Scientist: The target is GMP synthase (glutamine-hydrolyzing), with this sequence: MERKKCVLIGEVAAEKVKIVQEADAIYREEVAKAGVEGLGQYFAALTNMRSVGVMGDGRNYDYAIALRAVMTSDFMTAESAQLPWEVLQKTTSRIVNEVKGVNRVLYDCTGKPPATIEWE

The starting minibinder is: DLDDVEVEIVVDPDYNVALVTVRKDDGSENEMLIAMPRGSKVPLQIIVDGRVVFDVVIEHDLNNEFEVEVTDN

Predicted starting complex, target first:
Amino acid sequence: MERKKCVLIGEVAAEKVKIVQEADAIYREEVAKAGVEGLGQYFAALTNMRSVGVMGDGRNYDYAIALRAVMTSDFMTAESAQLPWEVLQKTTSRIVNEVKGVNRVLYDCTGKPPATIEWE
Amino acid sequence: DLDDVEVEIVVDPDYNVALVTVRKDDGSENEMLIAMPRGSKVPLQIIVDGRVVFDVVIEHDLNNEFEVEVTDN
């Protein structure tokens, strides 16, 4: 039984970086405009998930962006933030329409941080 | 066995991202690319077959430096 880990400083593929950077910038802009307070950590992430695009891209599989936000509680008691629905709707609309290659936005509602990656 | 996994974390301070890649010995690979501007701190769990294998904390501080902590479970 062997578990290996490696941490590197390096370059990440430019296409995906642009996608996640643009999505995250929109997310942060909308959160700031709405004056949402009490947030601890929040971020946009891009995973392997693809879905069939019906906007702009037509027949290609596009990416889904996952959004996460937690309250300012510590990690042991943190909760998923109850962002105003209007913020989530506007953020989603902007990401899907303005970020090339994204056709789905998901919000992680899990009640226990940290963010989870599940693999098999 | 189910615990034969490799986790690779690449941090890129020029682009404010972290890429987490998990590889199993059967050749399967999953990844998560996270936007992490300065001041970001992201905890993660790597879960395989319903069990937490690693707890990870990635921080991108205000001095544009990344710190990564990986804890085995």

Colleague: All structures and outcomes here are predictions from a scored model of the interface, not measurements.

Scientist: How does the binder mutant E6L/I34Y/S40T fare?

Colleague: It is superior by the score and becomes the best design so far. On binder strand 3, tyrosine keeps isoleucine's contact with target F43 and also reaches A45. On strand 4, serine only grazes target R28, whereas threonine hydrogen-bonds to it and rests against F43. Leucine, like glutamate, lies against target K4. Fuller packing around target F43 may help, though no edit is isolated.

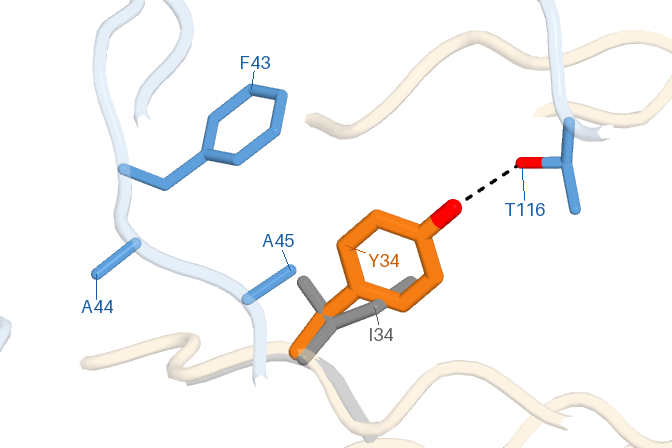
I34Y is shown with the old side chain gray, the new one orange, and target F43, A44, A45 and T116 blue. Dashes in these pictures mark polar contacts in a single prediction; the text goes by what most predictions agree on, which may be fewer bonds.

Scientist: What does adding Y15G do?

Colleague: The score rates it superior, so it is carried forward. This binder loop gives up tyrosine's contact with target V17 but keeps its backbone hydrogen bond to Q21. Binder N16 and V17 now engage that glutamine too, suggesting that flexible glycine lets the turn settle more closely.

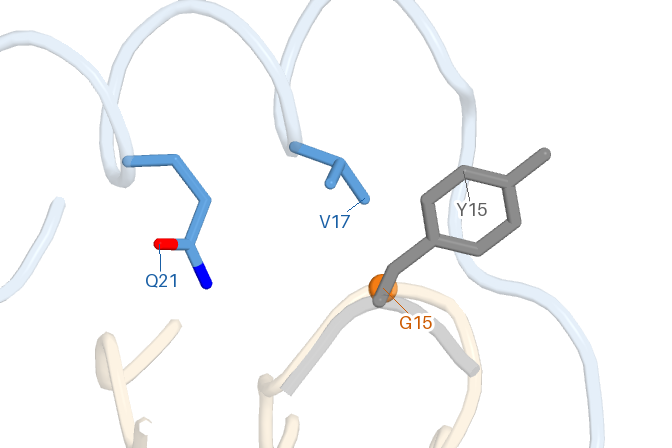
Y15G is shown beside target V17 and Q21.

Scientist: And D4R/V5M/L33Y?

Colleague: It is inferior by the score to the best design so far. Binder positions 4 and 5 lose their hydrogen bonds to target E2. On strand 3, leucine fits among target V12, K16, V20 and L46, while tyrosine stops packing against V20 and L46. Its larger, polar-tipped ring may suit this mostly nonpolar patch poorly.

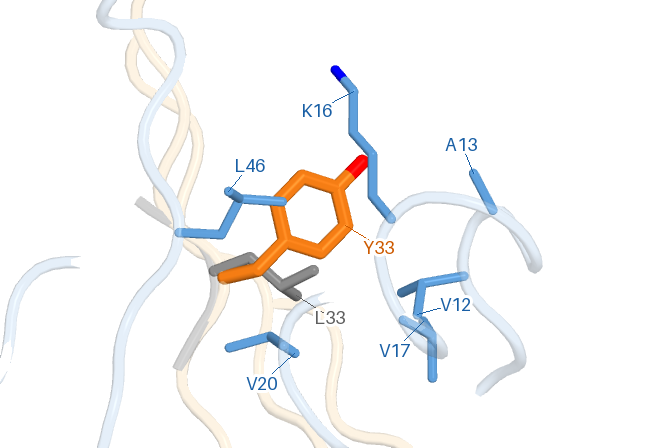
L33Y is shown among target V12, K16, V20 and L46.

Scientist: What about D4T/E8N/M36A?

Colleague: By the score, this mutant is far inferior. Threonine loses aspartate's hold on target E2, and asparagine loses glutamate's contact with target L8. Binder loop position 36 merely brushes target R28 instead of Q21. The binder shifts, and its V5 loses backbone bonds to target E2 and K4, so the start of strand 1 may be peeling away.

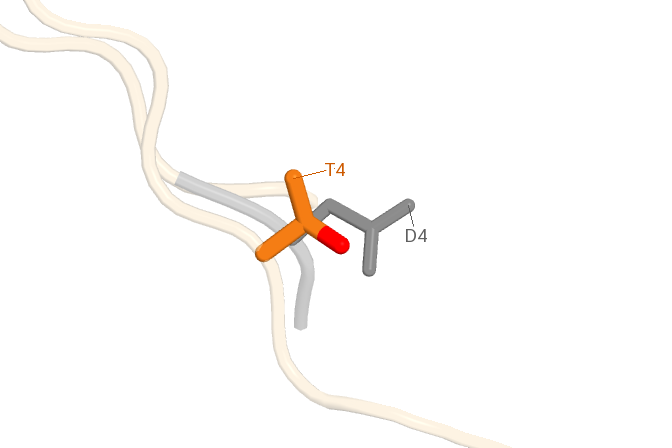
D4T is shown with the old binder laid onto the new pose and no target residue close enough to draw.

Scientist: Does D3L alone change anything?

Colleague: It is about level by the score and is not kept. Either side chain in this binder loop only skims target M1, which may be why removing the charge matters little.

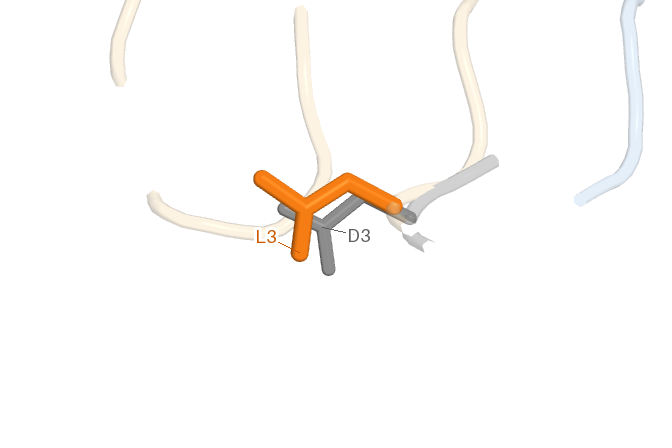
D3L is shown with no target residue near enough to draw.

Scientist: How about V7E?

Colleague: That is far inferior by the score. Binder V7, in strand 1, forms backbone hydrogen bonds with target K4 and C6. Glutamate holds no lasting contact, the binder moves, and the bonds to target E2 disappear. Backbone pairing still depends on side chains, and a charge is probably hard to accommodate where these strands meet.

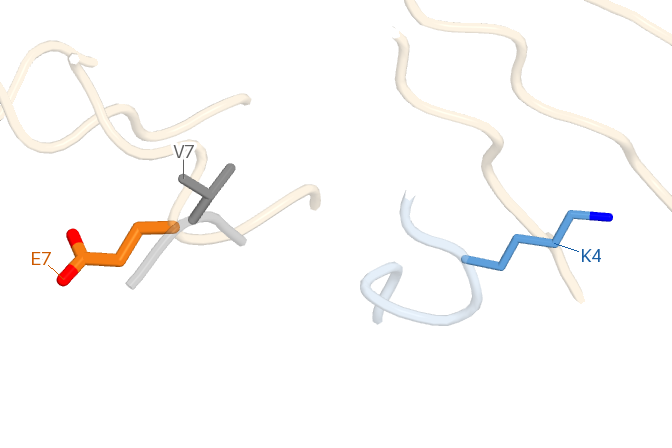
V7E is shown near target K4.

Scientist: What happens with V10E/Y34I/T40S?

Colleague: The score puts it far inferior to the best design so far. Restoring the starting residues at binder positions 34 and 40 removes the packing against target A45 and the hydrogen bond to R28. In strand 1, glutamate keeps valine's contact with target L8 but exchanges G10 for V12. The reversions plausibly contribute, but their cost cannot be separated from that of the new charge.

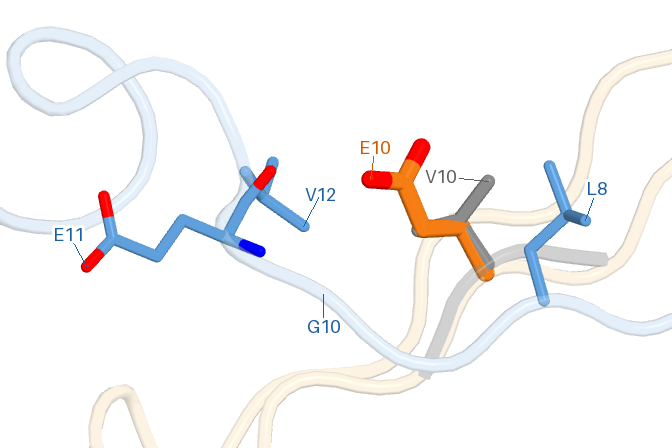
V10E is shown with target L8, G10, E11 and V12.

Scientist: And I9L/D12E/E31L?

Colleague: It too is far inferior by the score. At binder position 9, leucine stays paired with target L8 but loses the backbone bond to C6 and packing against V7. The longer glutamate at position 12 loses aspartate's hydrogen bond to the target V12 backbone. On strand 3, E31L gains a backbone bond with target N48 but removes the charge that pairs with K16. Any of these losses could matter.

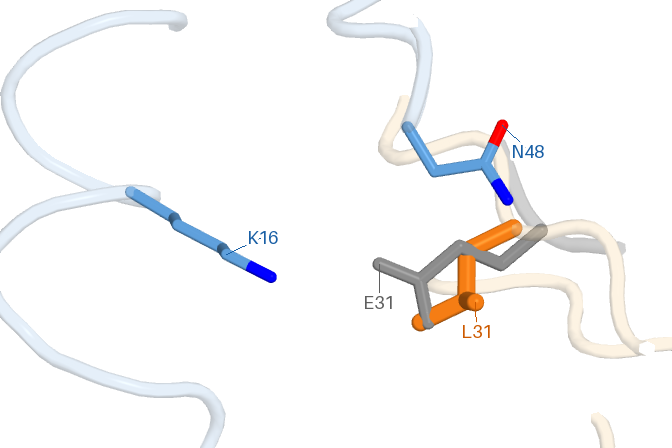
E31L is shown beside target K16 and N48.

Scientist: Where does V7P/Y34I/D72E land?

Colleague: It comes out inferior by the score. Proline has no backbone amide hydrogen to donate, which fits the lost bond to target K4, although it keeps the C6 bond and touches K5. Isoleucine again gives up target A45. On binder strand 6, the longer acid moves its salt bridge from target K5 to R3.

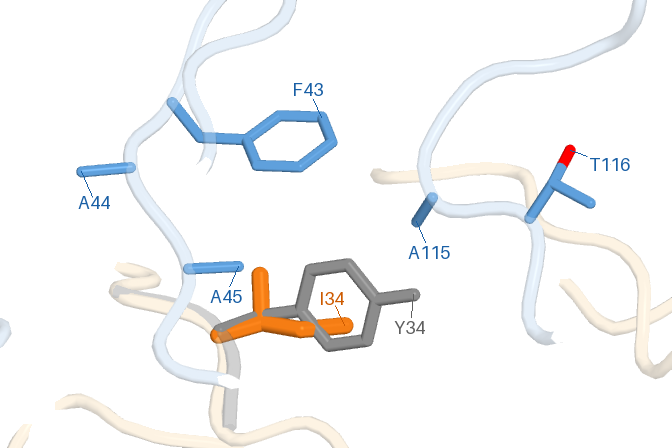
Y34I is shown with target F43, A44, A45, A115 and T116.

Scientist: What of L6K/V11A/V42F?

Colleague: This one is inferior by the score. Alanine keeps the backbone bonds to target L8 and G10 but lacks valine's reach to I9. Lysine, like leucine, lies against target K4, now placing like charges together, and binder V5 loses its backbone pairing. On strand 4, phenylalanine adds target P114 and A115 to the existing F43 contact, apparently without offsetting the losses along strand 1.

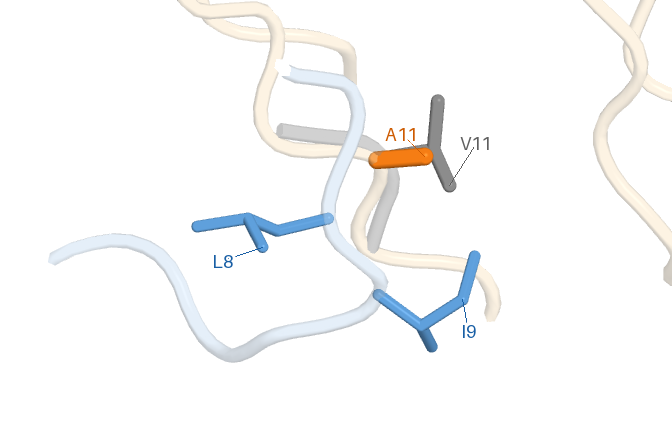
V11A is shown next to target L8 and I9.

Scientist: How does T40W/I47K/F54W do?

Colleague: By the score it is far inferior. Binder W40 trades threonine's hydrogen bond to target R28 for packing there and at Q41 and Y42, plus a bond to the Y42 backbone. Binder K47 retains isoleucine's contacts with target I117, E118 and W119. On strand 5, W54 keeps target R3 and K4 but loses K5. Binder A35 also leaves target V20. The bulky rings may disturb the fit, but the contacts do not clearly explain so large a drop.

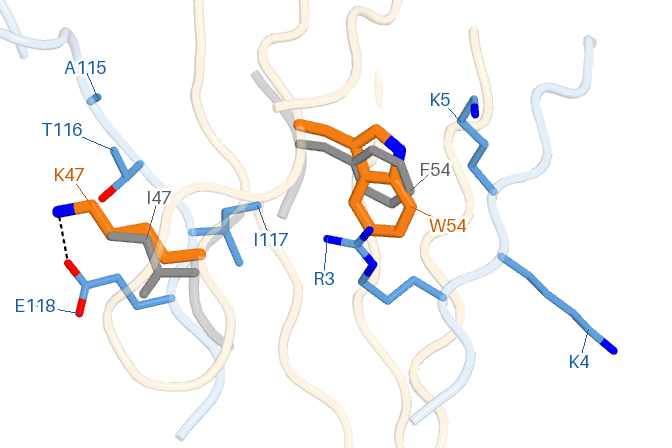
I47K and F54W are shown with target R3, K4, K5, I117 and E118.

Scientist: What does I9W do by itself?

Colleague: The mutant is far inferior by the score. Binder I9 pairs with the backbone of target C6 and L8 and rests against V7. With tryptophan, the binder cannot be placed reliably at all. The ring is probably too large for the middle of this strand pairing.

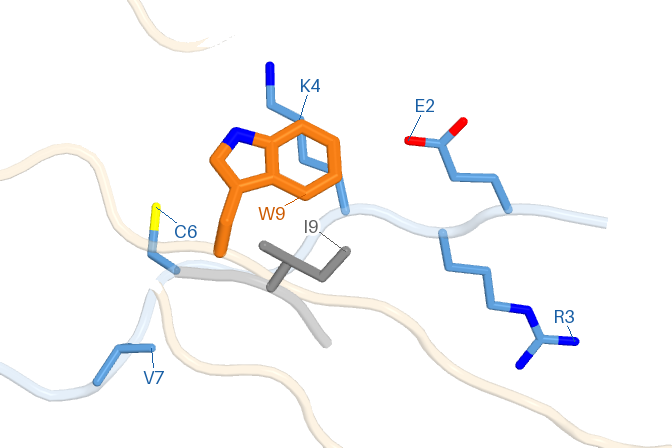
I9W is shown with target E2, R3, K4, C6 and V7.

Scientist: And E8I/K24V/P43L?

Colleague: Again the result is far inferior by the score. Beforehand, binder E8 touches target L8, binder K24 on strand 2 lies against target W119, and binder P43 grazes target F75. The mutant's placement is too uncertain to describe new contacts or single out any of these hydrophobic replacements.

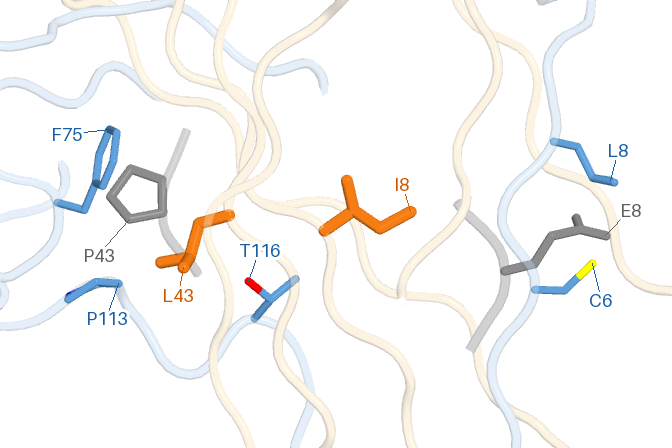
P43L and E8I are shown with the mutant laid onto the earlier design's pose, near target C6, L8, F75 and P113.

Scientist: What comes of D3G/V10E/I47V?

Colleague: The score marks it inferior. Glycine stays at the fringe by target M1 and E2, and valine preserves isoleucine's contacts with target I117, E118 and W119. Glutamate again swaps target G10 for V12, while binder P13 loses target I9. Both mutants carrying V10E share these changes, making it a suspect, though it never appears alone.

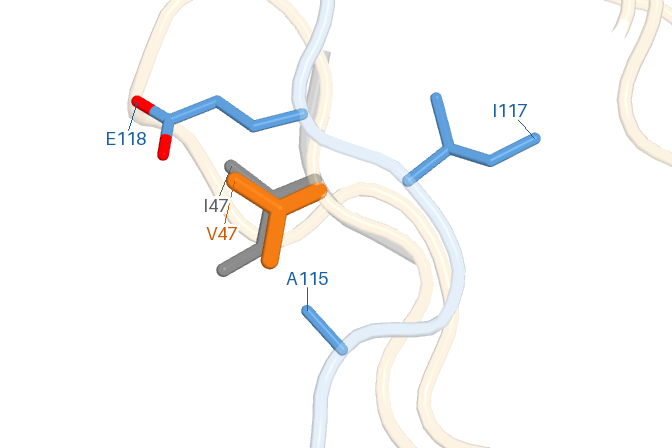
I47V is shown beside target A115, I117 and E118.

Scientist: How about E8V/D12L/V57I?

Colleague: It is far inferior by the score. Valine maintains the contact with target L8. Leucine still touches target G10 and E11, but its nonpolar side chain cannot replace aspartate's hydrogen bond to V12. On binder strand 5, isoleucine loses valine's contact with target F75. As with D12E, the missing bond may contribute.

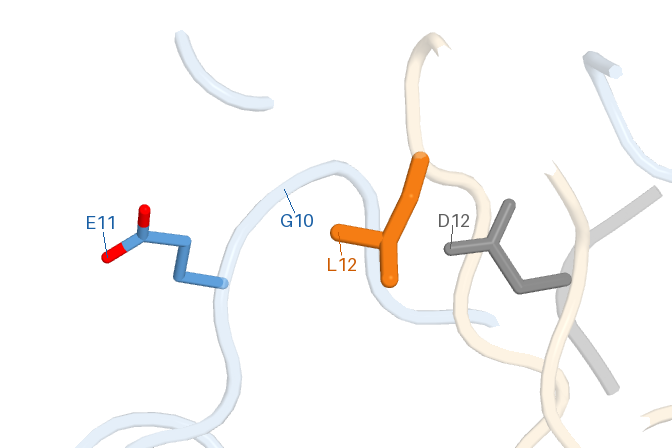
D12L is shown near target G10 and E11, with the old binder laid onto the new pose.

Scientist: What happens with L33Q/K41R/F54D?

Colleague: That combination is inferior by the score. Glutamine bonds to the target K16 backbone but loses leucine's packing against V12 and L46. On binder strand 4, arginine keeps target Q41 and loses F75. Aspartate forms salt bridges with target R3 and K5, giving up phenylalanine's packing against K4 and K5. The new polar contacts apparently do not repay the lost packing.

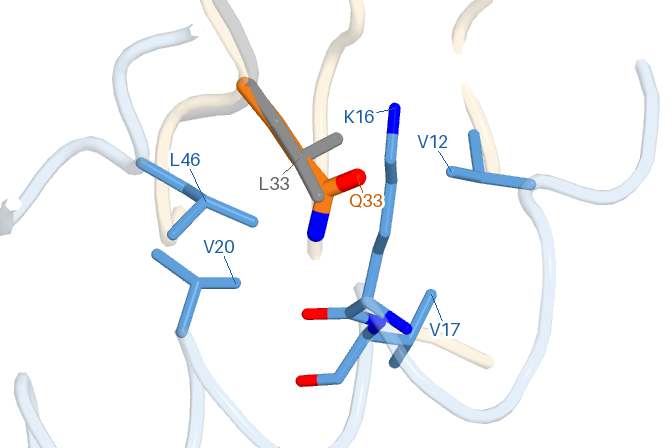
L33Q is shown among target V12, K16, V17, V20 and L46.

Scientist: And P43F/I47V/D49H?

Colleague: It is superior by the score, and all three edits enter the best design so far. On binder strand 4, proline only brushes target F75, whereas phenylalanine lies against both F75 and P113. Binder position 47 exchanges its backbone bonds to target I117 and W119, and its contact with E118, for packing against A115. In the following loop, histidine loses aspartate's backbone bond to target W119. Aromatic packing may outweigh those losses, but the edits are not separated.

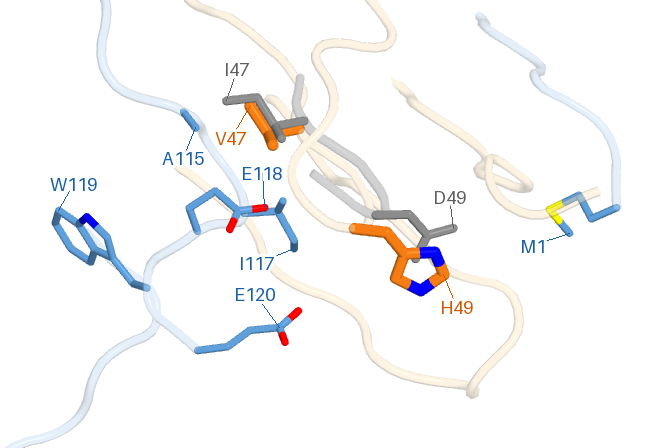
I47V and D49H are shown with target A115, I117, E118, W119 and E120.

Scientist: From there, what does L33I/F43A/V53F do?

Colleague: The score finds it far inferior. Isoleucine, branched closer to the backbone than leucine, loses target V20. Alanine still touches target F75 but no longer reaches P113. On binder strand 5, phenylalanine gives up valine's contact with target R3 and only skims E2. Poorer fit at several sites may add up.

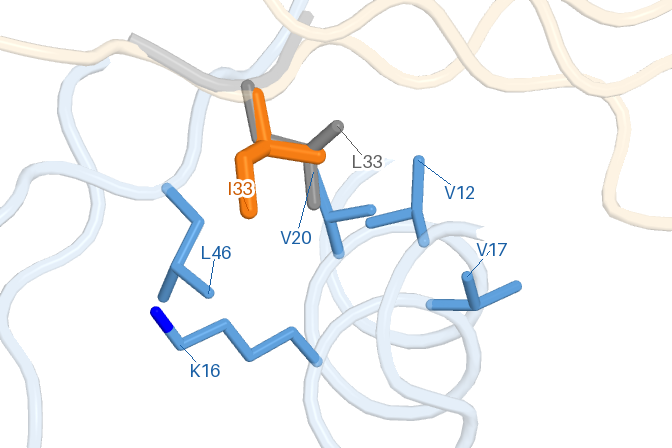
L33I is shown with target V12, K16, V17, V20 and L46.

Scientist: Which design is best overall?

Colleague: The one carrying E6L/Y15G/I34Y/S40T/P43F/I47V/D49H. It is far superior to the start by the score, and its interface is predicted with confidence.

Its sequence is: DLDDVLVEIVVDPDGNVALVTVRKDDGSENEMLYAMPRGTKVFLQIVVHGRVVFDVVIEHDLNNEFEVEVTDN

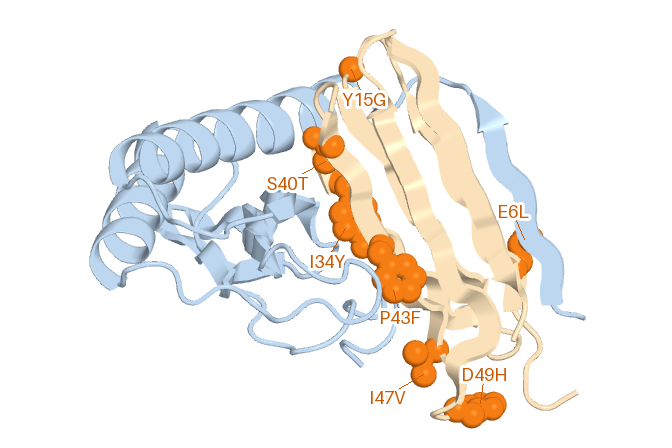
The whole final complex is shown with the target pale blue, the binder pale orange, and side chains that differ from the start as orange spheres.

Scientist: What does this target want from a binder?

Colleague: The predictions favor backbone pairing along two binder strands. Strand 1 runs beside target E2 through G10, using compact, branched, nonpolar residues at binder positions 5, 7, 9 and 11. Binder D12 adds a hydrogen bond to target V12, and glycine at binder position 15 suits the turn beside target Q21. On strand 3, binder L33 and A35 pair with target L46 and A44 while covering V20, and binder E31 supplies an acid for target K16.

They also favor aromatic packing, with binder Y34 against target F43 and A45, binder F43 against target F75 and P113, and binder F54 along target R3 and K5. These side-chain preferences, like those at binder positions 5, 11, 12, 31 and 33, rest on combined edits and are less certain.

The clearest things to avoid are glutamate at binder position 7 and tryptophan at 9. More tentatively, the predictions disfavor proline at 7, glutamate at 10, and replacing binder D12 or L33, even with a close chemical relative.